Minibinder variants against a phage Holliday junction resolvase

The target was the Holliday junction resolvase of an uncultured Caudovirales phage.

Target sequence: MSFIHGVGHVGAMASQSRKHRGYRTQRVVAQYLAQWWEHAESAGAGRQGKDITGVPFDLEVKARSAFQPKAWLDQVRQRVVIGELPIVVMRFNGQGEDASQYGAMLRFDDLVSLLLAAGYGHHSLQVIRCTKCGGWMLGTCGTCRIEDERNAHL

Starting binder: SQDEENRRKNEAMTAMAERYIAELLKIVAGEAPEMTREEKREAVAEARADFEEMKASLEKIPRSKRSEKLQSKLRILNLLLWNLEHMLA

None of these binders was made or assayed, so all structures and effects on binding are predictions.

The first design carried A43Y, at a position in the binder's helix 2 that had no stable contact with the target. Predicted affinity was essentially unchanged. The binder shifted, but the tyrosine found no steady partner either, and the starting sequence remained the working design.

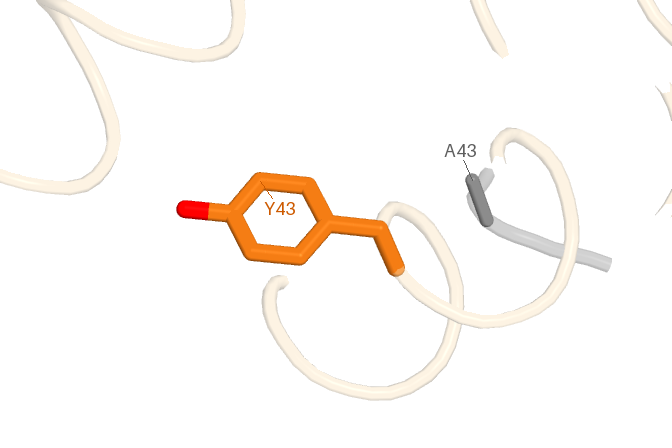
A43Y, with the old side chain gray and the new one orange; target residues, blue in close-ups, are too distant to appear. Here and below, any dashes link polar atoms that lie close in one sampled model; a bond that most other predictions lack is treated as absent in the text.

K55I replaced a helix 2 lysine that lay against I82 in a target loop. Predicted affinity fell sharply, and the mutation was dropped. The binder could no longer be placed reliably, so contacts offer no explanation; the lysine's charge or flexibility may have mattered.

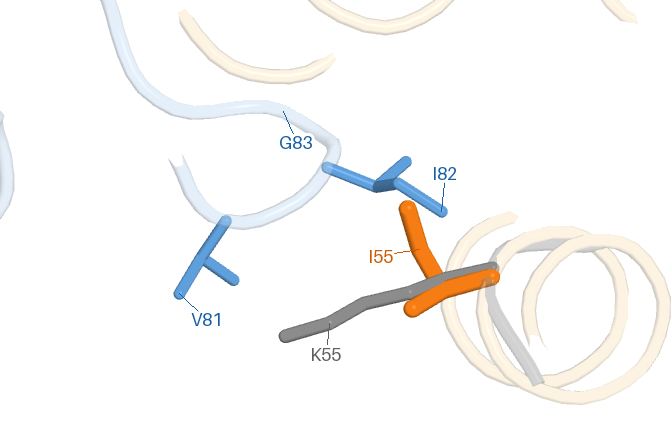
K55I overlaid on the earlier pose, with target V81, I82 and G83.

The next design combined E59D in helix 2 with R63V in the following loop. E59 had packed against target I82, and R63 had hydrogen-bonded to the backbone of target Q78. The pair was predicted to weaken binding and was not kept. In a shifted pose, D59 only grazed I82 and V63 only grazed target V80. Shorter reach and the lost hydrogen bond are plausible causes, but neither mutation was tried alone.

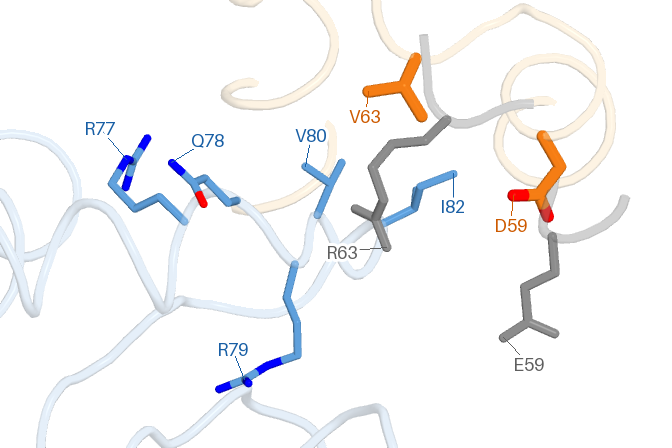
E59D and R63V, with target R77, Q78, R79, V80 and I82.

K55Y put an aromatic ring in place of the lysine beside target I82. It scored far below the working design and was discarded. Again no reliable pose emerged, suggesting that hydrophobic bulk could not stand in for lysine here.

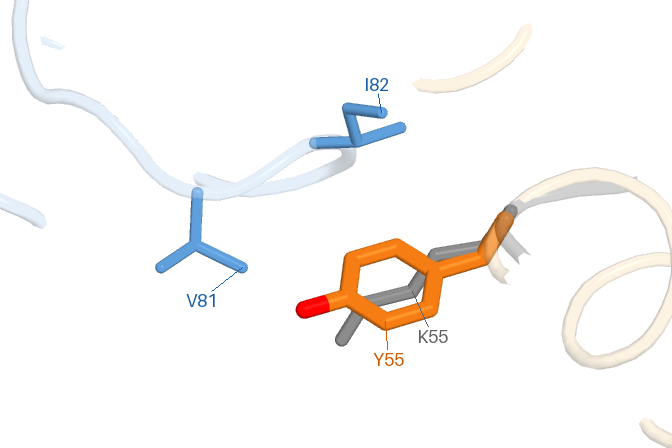
K55Y overlaid on the earlier pose, with target V81 and I82.

A43Y was then paired with I76L in helix 3. A43 had no steady partner, while I76 touched target S113. Predicted affinity rose, and this became the working design. The pose shifted, L76 reached target L116 as well as S113, and binder R75 gained contact with target P86 while moving away from the like-charged target R107. Y43 still made no stable contact and had been neutral alone, which points to I76L, perhaps because leucine suits a helix better than β-branched isoleucine.

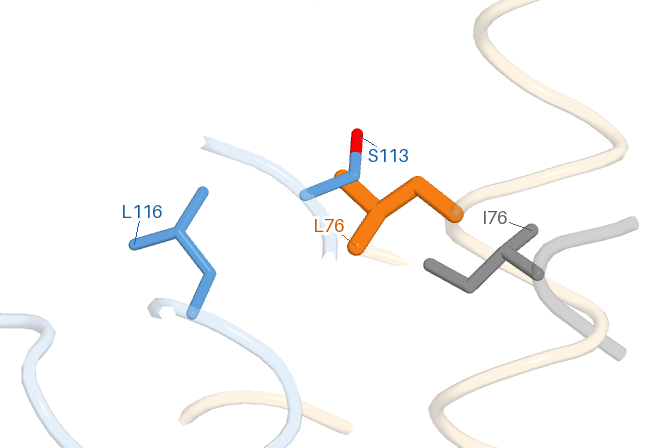
I76L, with target S113 and L116.

E34S altered a binder loop residue with no lasting target contact. The design scored level with the working design and was set aside. Serine also stayed clear of the target, which probably explains the indifference.

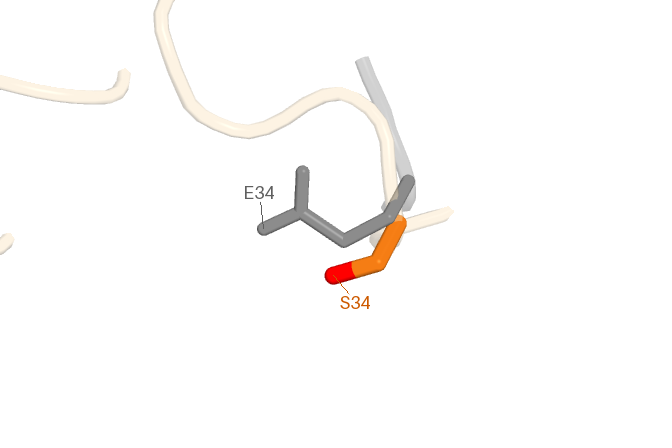
E34S, with the old binder overlaid on the new pose and no target residue near enough to draw.

R19L in helix 1 came with L58S in helix 2. R19 had no steady partner, and L58 rested on target I82. Predicted affinity hardly moved, and neither was retained. L19 packed against target R145 and I146, whereas S58 kept only marginal contact with I82, so a gain and a loss may have cancelled.

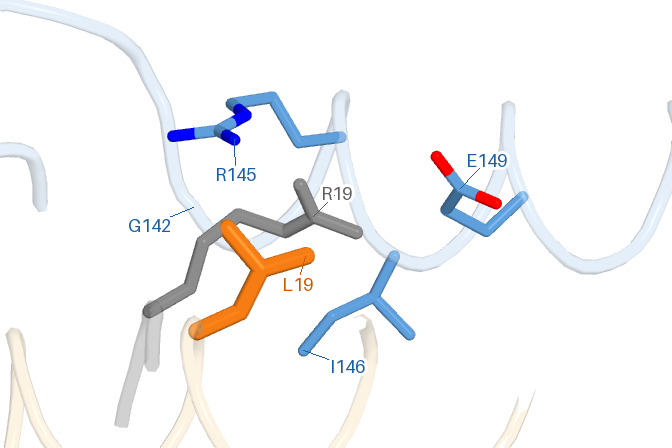
R19L, with target G142, R145, I146 and E149.

R66H changed a binder loop residue that brushed target I82. It was computed to be neutral and was not carried forward. Histidine touched I82 just as lightly, consistent with a peripheral position.

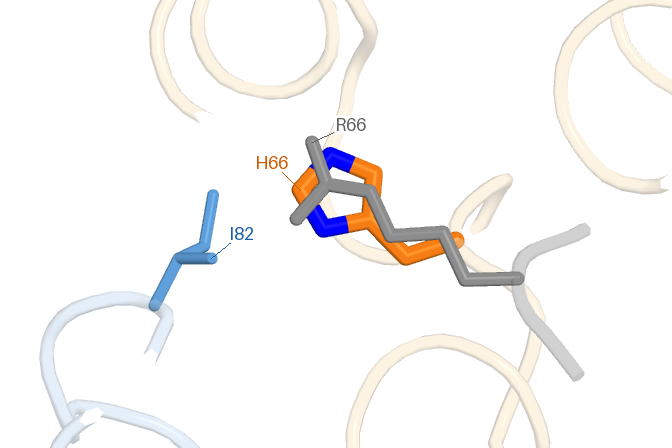
R66H, with target I82.

L25T replaced a helix 1 leucine in light contact with target L116. The mutation was expected to reduce affinity, so leucine stayed. T25 packed against target H123, and binder E39 gained a salt bridge to target R129. These gains do not explain the decline; a smaller, polar, β-branched residue may have supported the helix and its packing less well.

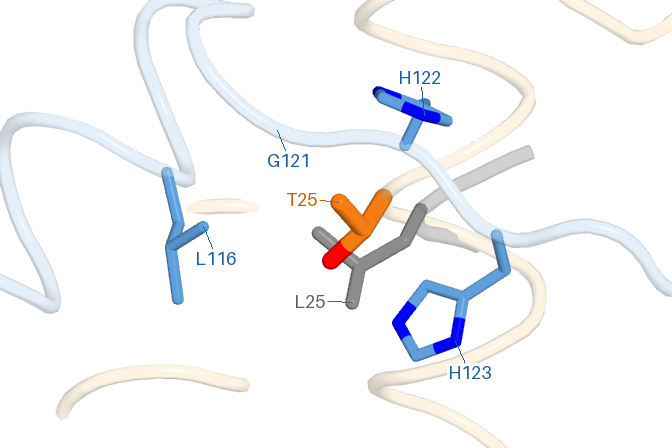
L25T, with target L116, G121, H122 and H123.

L25A was combined with the loop mutation E31Y. The old residues had lightly touched target L116 and H123, respectively. This design scored below the working design and was dropped. A25 had no stable contact, while Y31 lay against target Q126 and formed a backbone hydrogen bond with target V127. A need for leucine's bulk at position 25 would fit both this result and L25T, though E31Y may have contributed.

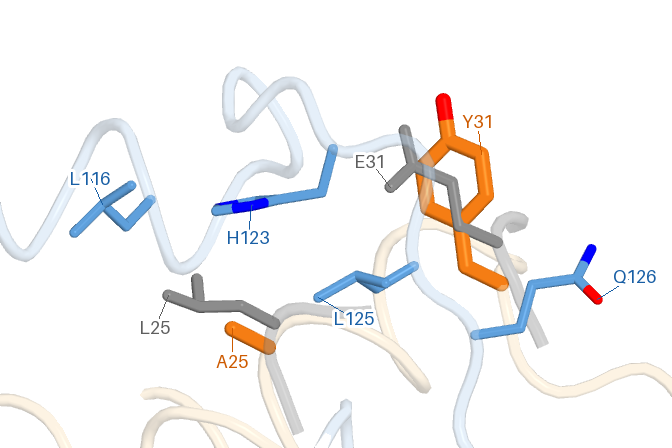
L25A and E31Y, with target L116, H123, L125 and Q126.

E23K, at a helix 1 position without steady contact, accompanied L76Q, which replaced the leucine against target S113 and L116. Predicted binding was about the same, and the working design stood. The pose shifted, K23 found no partner, and Q76 kept only S113. Unless E23K masked a loss, the contact between position 76 and L116 appeared dispensable.

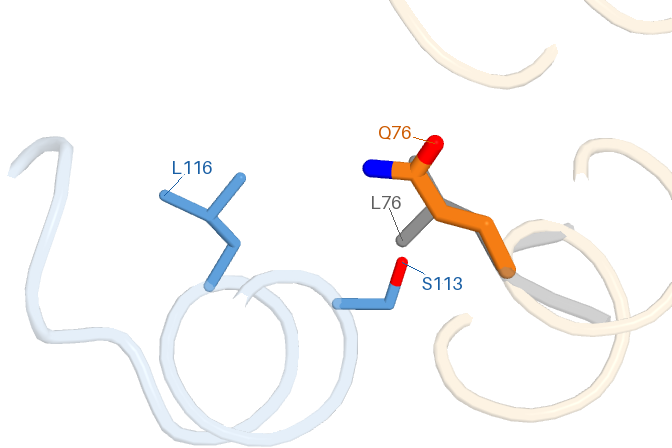
L76Q, with the old binder overlaid on the new pose beside target S113 and L116.

D50Y replaced a helix 2 aspartate that had no stable target contact. It was computed to be strongly unfavorable and was rejected. No dependable pose remained to explain why; the large ring or lost charge may have disturbed the binder's fold or its approach to the target.

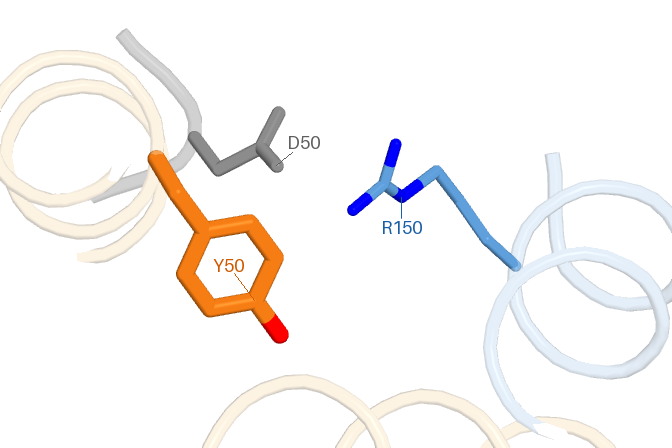
D50Y overlaid on the earlier pose, with target R150.

K26A shortened a helix 1 lysine that had no stable target contact. The mutation was predicted to strengthen binding and joined the working design. A26 packed against target L138, and binder E31 now engaged target Q126 and hydrogen-bonded backbone to backbone with target V127. Removing a long, charged side chain probably let helix 1 and the adjoining loop settle against this partly hydrophobic surface.

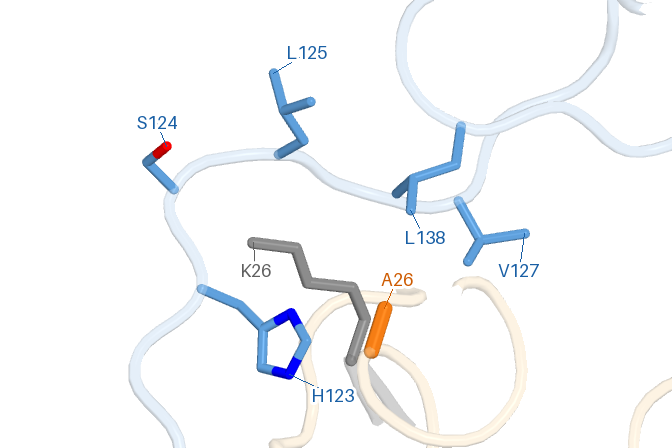
K26A, with target H123, S124, L125, V127 and L138.

L76F enlarged the residue lying against target S113 and L116. Predicted affinity held steady, and leucine was retained. Phenylalanine kept the same partners. Like leucine and glutamine, it lacks a β-branch, which may have mattered more here than size.

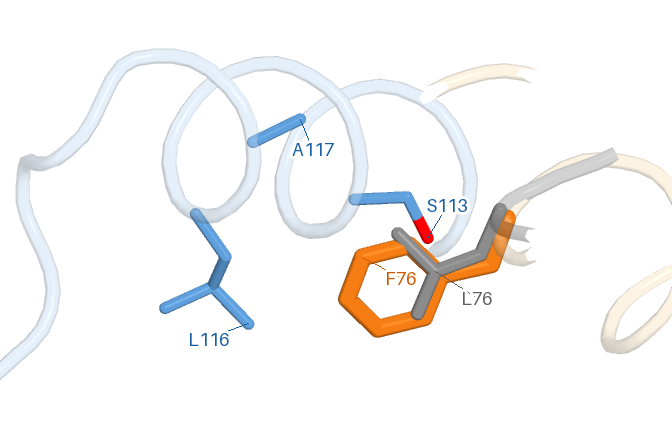
L76F, with target S113, L116 and A117.

E39D in helix 2 was paired with R66L. E39 had formed a salt bridge with target R129 and packed against target W136, while R66 skimmed target I82. The pair scored about even with the working design and was not adopted. D39 kept W136 but lost the salt bridge, and L66 remained peripheral. The bridge may have added little, or a new hydrogen bond from binder R63 to the target V80 backbone may have compensated.

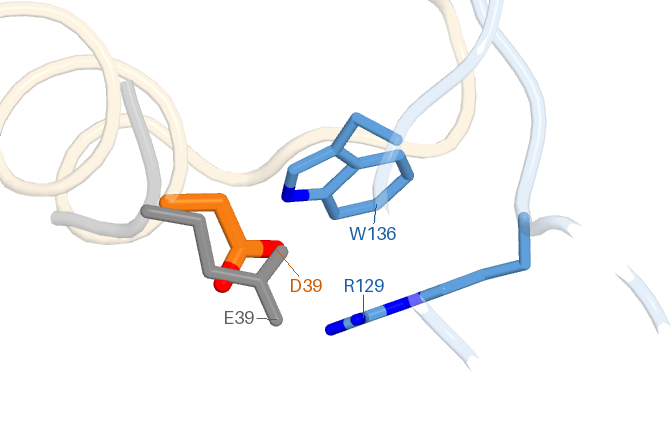
E39D, with target R129 and W136.

The best design overall carried K26A, A43Y and I76L. It scored far above the start, with a confidently predicted interface.

Final binder: SQDEENRRKNEAMTAMAERYIAELLAIVAGEAPEMTREEKREYVAEARADFEEMKASLEKIPRSKRSEKLQSKLRLLNLLLWNLEHMLA

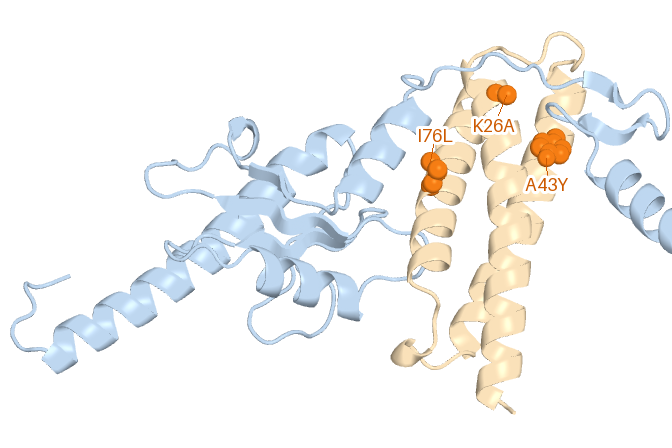
The final complex, with the target pale blue, the binder pale orange, and the K26A, A43Y and I76L side chains as orange spheres.

The predictions favored a binder that engaged three regions of the target. Around the target's I82 loop, binder K55, L58, E59 and L74 supplied long side chains for packing, while R63 and N78 hydrogen-bonded to the target backbone. Along helix 3, binder E68 paired with target R77 and R107, and binder R75 with target D110, while the hydrophobic L76, L79 and L80 covered the target helix from S113 to A117. Position 76 seemed to accept varied side chains without a β-branch. In the third region, the predictions favored leucine at binder position 25 and a small residue at 26 facing target L138, with the E31 backbone paired to target V127 and binder M35, E39 and Y43 against target W136.

The models most strongly disfavored replacing binder K55 with isoleucine or tyrosine, or D50 with tyrosine. They also argued against shrinking L25, or shortening E59 and R63 together. Positions 26 and 50 showed that a binder residue without steady target contact could still matter for predicted affinity.